Q: What surface does this antibody Fv cover on small ribosomal subunit protein bS6 from Candidatus Gottesmanbacteria?

The target is: MQRKYELMLVLRPDFGIEEKPIREFVKKVSGDREVVELTIMGKKRLAYTIKKQTEGVYVAVTIAGPALKVVELEKQFKQGTDVLRYLLIVKE

The starting binder is: VH: QVQLVQSGAEVKKPGASVKVSCKAFGYTFTDYAIHWVRQAPGQGLEWVGWIRPEDGETKYAQKFQGRVTMTRDTSISTAYMELSRLRSDDTAVYYCARDPPLSPIVYFDVWGQGTMVTVSS VL: DIQMTQSPSSVSASVGDRVTIACRASQDIVFFLNWYQQRPGKAPQLLIYAAFKLQSGVPSRFSGSGSGTDFTLTINSLQPEDFATYYCQQSWDQLLTFGGGTKLEIK

A: It covers a face of beta strands, mixing hydrophobic and charged side chains, and an adjoining loop. All structures and binding outcomes here are predictions, with no measurements behind them. Numbering is sequential along each chain; H: and L: mark the binder's heavy and light chains, and target residues have no prefix.

Q: H:Leu102 in CDR-H3 only grazes Arg85 and Tyr86. Claim: the H:L102T variant is a better binder than the start. Agree or disagree?

A: Disagree; it's predicted to be about equal. Threonine grazes the same pair, suggesting this side chain contributes little. Elsewhere, H:Arg52 gains contact with Thr49. The start remains the working design.

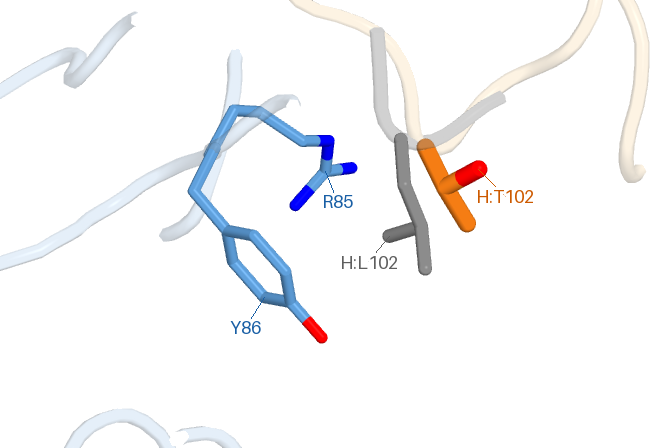
H:L102T beside Arg85 and Tyr86, with the old side chain gray, the new one orange and target residues blue. Each close-up shows one of several predicted models, with close polar atoms joined by dashes; the discussion ignores those that don't recur across predictions.

Q: L:Lys53 in CDR-L2 rests on Ile89. True or false: with L:K53A, the binder no longer binds as well.

A: False; it's predicted to bind better. Alanine keeps the Ile89 contact, and framework residue L:Tyr49 now meets Leu87. A small, uncharged group probably suits this hydrophobic patch. The substitution is kept.

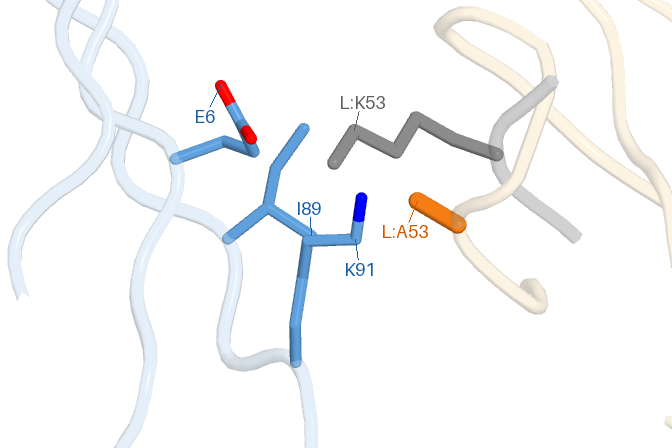
L:K53A near Glu6, Ile89 and Lys91.

Q: H:Arg52 in CDR-H2 lies against Tyr48 and hydrogen-bonds to the Thr49 backbone. Would you expect H:R52L to help engagement?

A: Yes, it should help. Leucine gives up the hydrogen bond but stays on Tyr48, while H:Val106 reaches Tyr48 and H:Pro104 reaches Arg85. The tyrosine ring may prefer a nonpolar neighbor here. This substitution joins the working design.

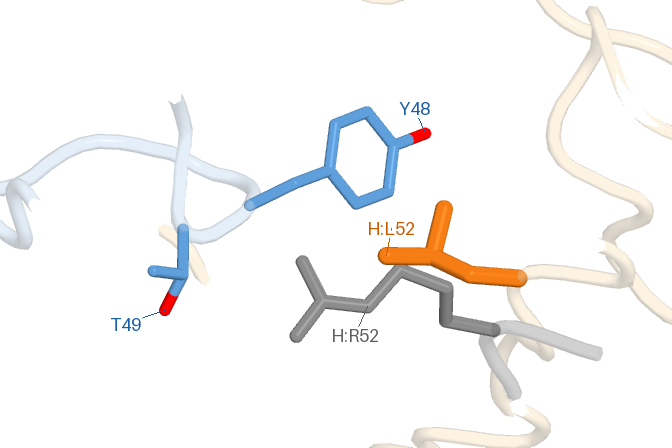
H:R52L with Tyr48 and Thr49.

Q: L:Ala53 touches Ile89. Claim: restoring lysine with L:A53K improves on the working design. Agree or disagree?

A: Disagree; predicted binding is far worse. Lysine finds no stable contact. Although H:Ile105 gains Leu87, L:Tyr49 loses it, L:Phe31 leaves Ala60, and the backbone hydrogen bond between H:Leu102 and Tyr86 disappears. The long, charged chain seems to unsettle the fit, so alanine stays.

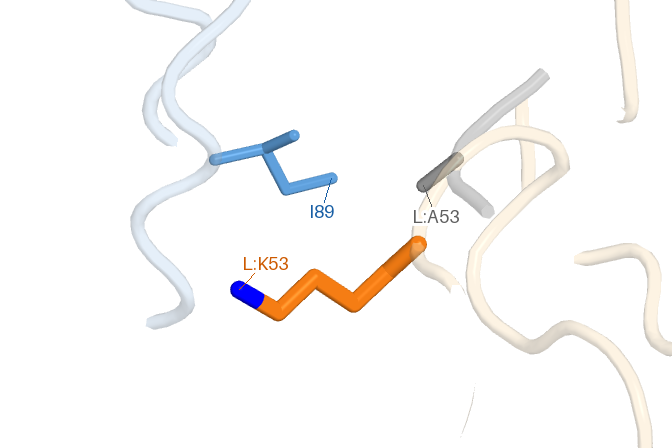
L:A53K beside Ile89.

Q: H:Ser103 in CDR-H3 skims Arg85, Tyr86 and Leu87. True or false: H:S103V weakens binding.

A: False; it should bind about as well. Valine settles against Leu87, but the backbone bond from H:Leu102 to Tyr86 is lost, perhaps cancelling the gain. Serine is retained.

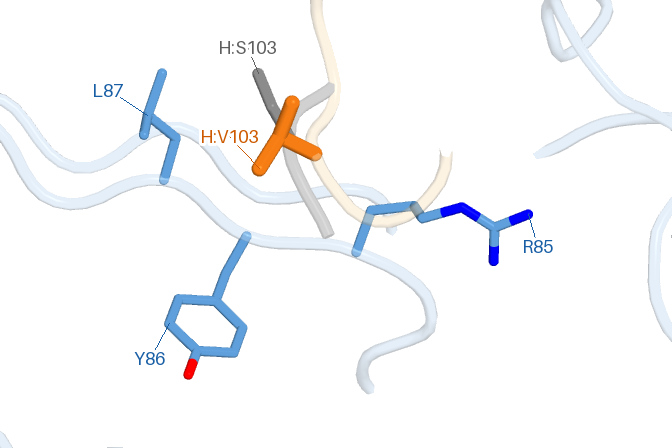
H:S103V alongside Arg85, Tyr86 and Leu87.

Q: H:Ala33 in CDR-H1 sits against Tyr48. Would you expect H:A33I to help?

A: No, it should hinder engagement. Isoleucine still touches Tyr48, but the tyrosine trades its hydrogen bonds with H:His35 and H:Asp99 for one with the H:Pro101 backbone. The added bulk probably nudges the ring out of position. Alanine remains.

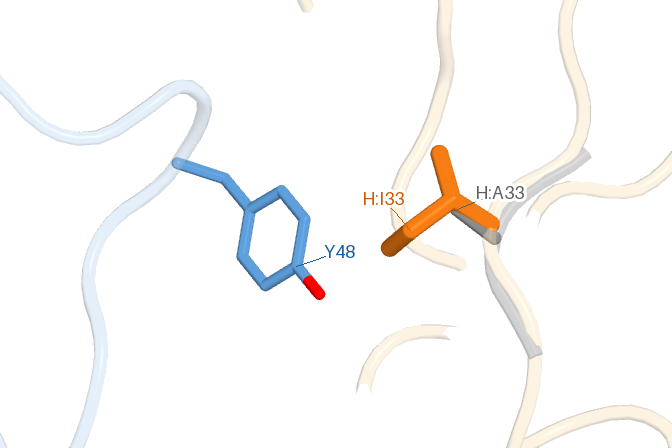
H:A33I next to Tyr48.

Q: H:Pro104 in CDR-H3 nestles among Met8, Val10, Tyr58, Arg85, Tyr86 and Leu87. Claim: H:P104M makes a better binder. Agree or disagree?

A: Disagree; it's predicted to bind far worse. Methionine misses Arg85 and Tyr86 while keeping the rest, and L:Tyr49 comes off Ile89. A flexible chain likely cannot reproduce the way proline's ring both fits this site and constrains the loop. The variant is set aside.

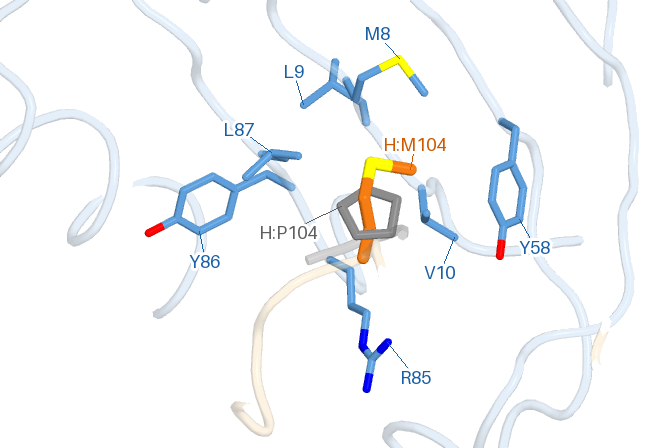
H:P104M among Met8, Val10, Tyr58, Arg85, Tyr86 and Leu87.

Q: L:Phe32 in CDR-L1 contacts Met41 and Tyr58. True or false: with L:F32M, binding falls below that of the working design.

A: True, it's expected to bind less well. Methionine touches Met8 and Met41 but not Tyr58. H:Ile105 gains Leu87, while H:Pro104 loses Arg85 and H:Val106 loses Tyr48. Aromatic packing against Tyr58 may help seat the neighboring CDR-H3. Phenylalanine stays.

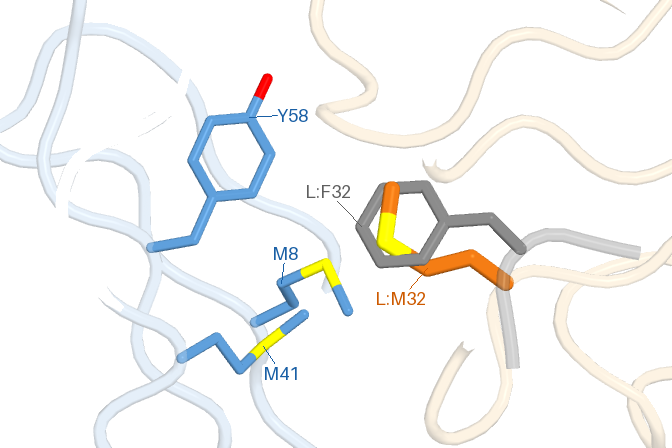
L:F32M with Met8, Met41 and Tyr58.

Q: H:Trp50 in CDR-H2 flanks Tyr48. Would you expect H:W50V to help the binder engage?

A: No, it should hinder it. Valine makes no lasting target contact, and Tyr48 loses both its hydrogen bond to H:His35 and its contact with H:Val106. A new hydrogen bond from H:Glu57 to Thr49 apparently cannot replace the broad indole wall. Tryptophan is kept.

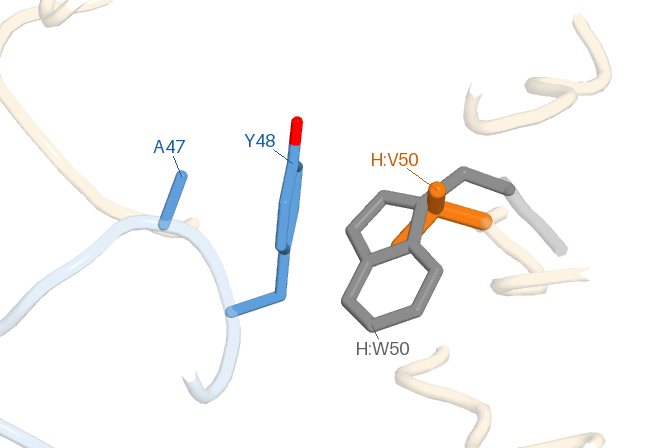
H:W50V near Ala47 and Tyr48.

Q: H:Asp99 in CDR-H3 touches Tyr48 and hydrogen-bonds to it. Claim: the H:D99A variant is a better binder. Agree or disagree?

A: Agree, it's predicted to bind better. Alanine hardly reaches Tyr48, but H:His35 now packs against that residue. Burying a carboxylate may have cost more than its hydrogen bond returned. The working design takes this substitution.

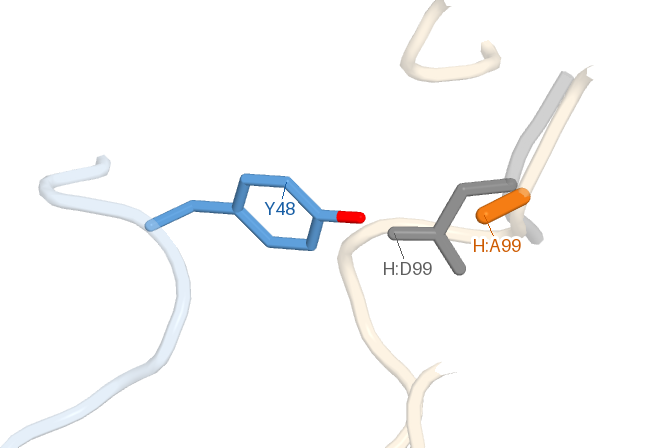
H:D99A beside Tyr48.

Q: L:Phe52 in CDR-L2 lies across Glu6, Ile89 and Lys91. True or false: with L:F52N, the binder no longer binds as well.

A: False; modelled binding is about the same. Asparagine replaces that packing with a hydrogen bond to Lys91, plausibly an even trade on this partly charged patch. The working design is unchanged.

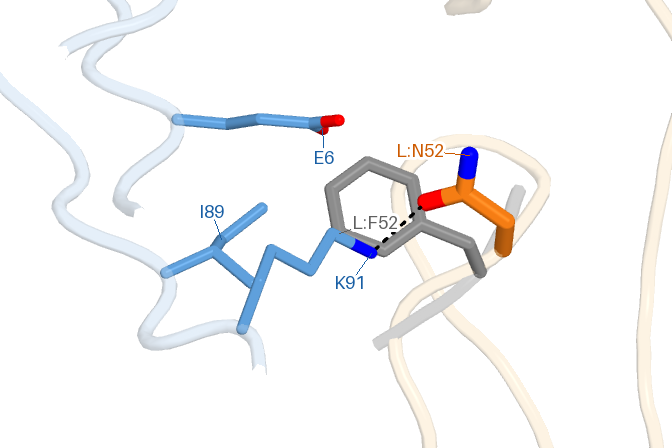
L:F52N with Glu6, Ile89 and Lys91.

Q: H:Pro104 still contacts Met8, Val10, Tyr58 and Arg85 through Leu87. Would you expect H:P104I to help?

A: No, it should greatly hinder engagement. Isoleucine picks up Leu9 and drops Leu87. H:Pro101 leaves Tyr48, and the backbone hydrogen bonds from H:Pro101 to Arg85 and H:Leu102 to Tyr86 vanish. This suggests a distorted loop, and proline stays.

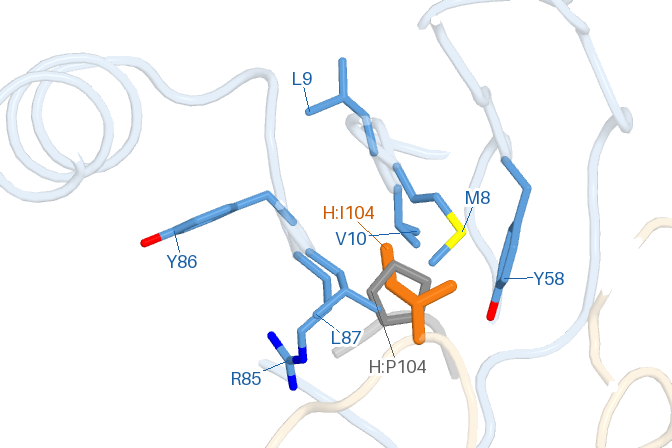
H:P104I amid Met8, Leu9, Val10, Tyr58, Arg85, Tyr86 and Leu87.

Q: L:Gln94 in CDR-L3 leans on Arg45 and hydrogen-bonds to the Leu46 backbone. Claim: L:Q94T improves binding. Agree or disagree?

A: Disagree; the prediction is about equal. The shorter threonine keeps Arg45 but loses the hydrogen bond, and H:Lys59 ends up near the similarly charged Arg45. These contacts don't explain why nothing seems to be lost overall. Glutamine is retained.

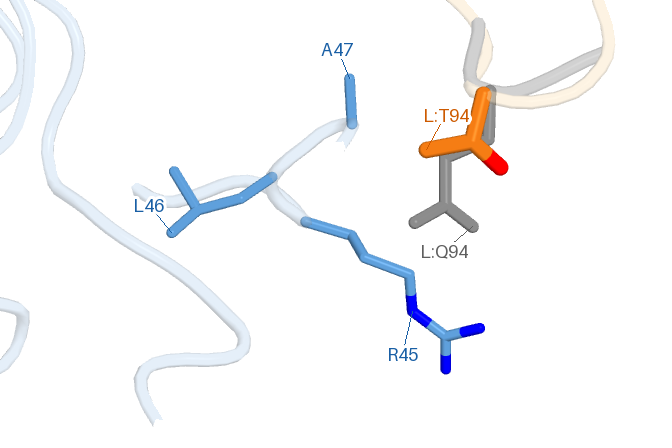
L:Q94T alongside Arg45, Leu46 and Ala47.

Q: L:Phe31 in CDR-L1 covers Met8 and Ala60. True or false: the L:F31Y variant binds less well than the working design.

A: False; it should bind about as well. Tyrosine keeps both contacts and hydrogen-bonds to Glu6, while H:Ile105 gains Leu87. The new bond may merely replace one with water. The substitution isn't carried forward.

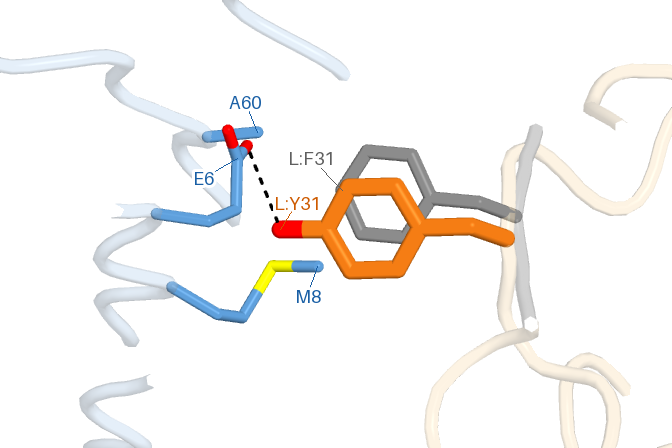
L:F31Y near Glu6, Met8 and Ala60.

Q: H:His35 in CDR-H1 both presses against Tyr48 and hydrogen-bonds to it. Would you expect H:H35L to help?

A: No, it should hinder engagement severely. Leucine has no consistent target contact, and H:Pro101 also loses Tyr48. Histidine probably supplies a polar partner for the tyrosine hydroxyl, which leucine cannot do. Histidine remains.

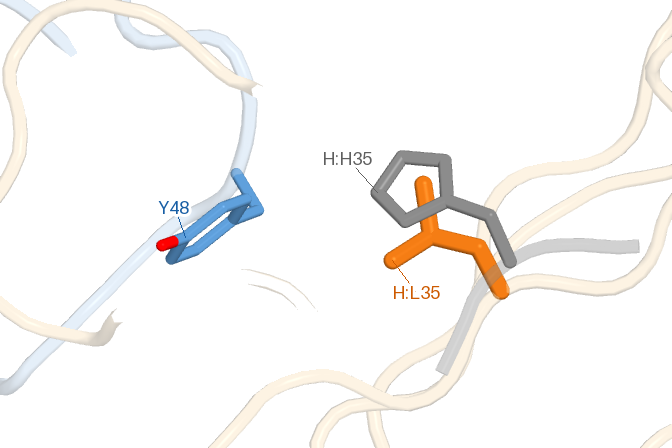
H:H35L next to Tyr48.

Q: Take H:Pro104 again, set against Met8, Val10, Tyr58 and Arg85 through Leu87. Claim: H:P104F gives a better binder. Agree or disagree?

A: Disagree; computed binding is far worse. Phenylalanine reaches Leu9 and Met41 but leaves Arg85 and Tyr86. L:Phe52 gains Met8 as H:Ile105 loses it, and L:Trp92 loses Met41. The large ring likely rearranges the surrounding packing, so proline is kept.

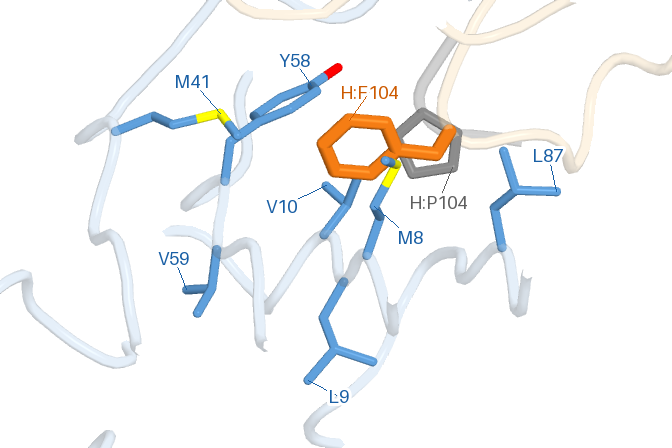
H:P104F among Met8, Leu9, Val10, Met41, Tyr58 and Leu87.

Q: L:Phe31 still rests on Met8 and Ala60. True or false: with L:F31R, the binder no longer binds as well.

A: False; predicted binding is about level. Arginine gives up both contacts for a salt bridge with Glu6, which seems to compensate. The working design keeps phenylalanine.

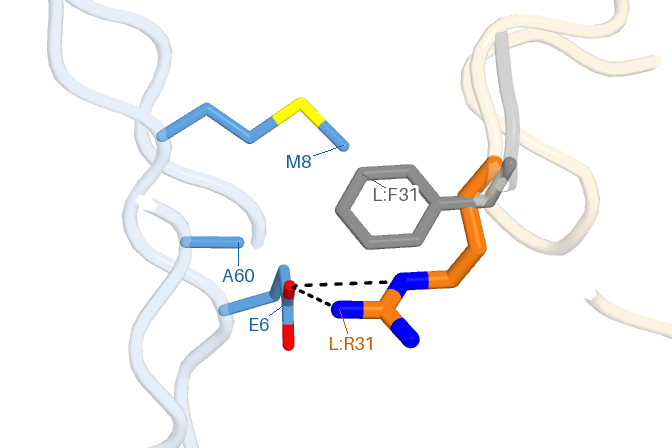
L:F31R with Glu6, Met8 and Ala60.

Q: Which design comes out best overall?

A: The one carrying L:K53A, H:R52L and H:D99A. It is predicted to bind far better than the start, and its interface is modelled with confidence.

Its sequence is: VH: QVQLVQSGAEVKKPGASVKVSCKAFGYTFTDYAIHWVRQAPGQGLEWVGWILPEDGETKYAQKFQGRVTMTRDTSISTAYMELSRLRSDDTAVYYCARAPPLSPIVYFDVWGQGTMVTVSS VL: DIQMTQSPSSVSASVGDRVTIACRASQDIVFFLNWYQQRPGKAPQLLIYAAFALQSGVPSRFSGSGSGTDFTLTINSLQPEDFATYYCQQSWDQLLTFGGGTKLEIK

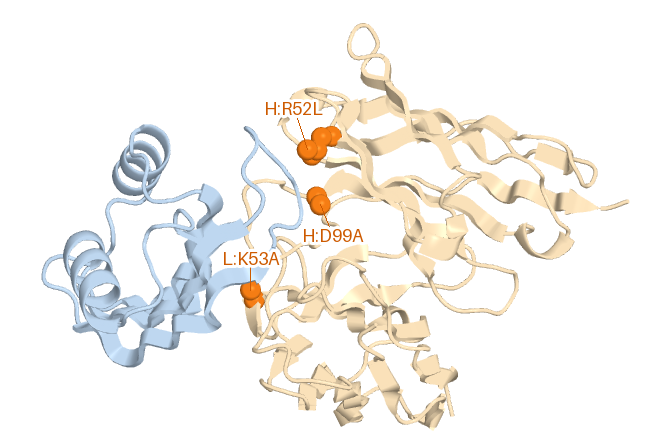
The whole final complex, with the target pale blue, the binder pale orange and side chains that differ from the start as orange spheres.

Q: What does this target want from a binder?

A: The predictions favor a snug, uncharged pocket around Tyr48 in the target's loop: small H:Ala33 and H:Ala99, broad H:Trp50, nonpolar H:Leu52, and H:His35 as the hydrogen-bond partner. Every variant that loses that histidine bond fares worse.

On the strands, they favor H:Pro104 against the patch around Met8, Val10 and Tyr58, with the nearby backbone bonded to Arg85 and Tyr86. They also favor aromatic L:Phe32 against Tyr58 and small L:Ala53 against Ile89. There is more freedom at H:Leu102, H:Ser103, L:Phe31, L:Phe52 and L:Gln94, though new polar bonds to Glu6 or Lys91 bring no clear predicted gain.

They argue against charged side chains at H:52, H:99 and L:53, against crowding the Tyr48 pocket or removing its aromatic wall, and against exchanging H:Pro104 for a larger hydrophobic residue.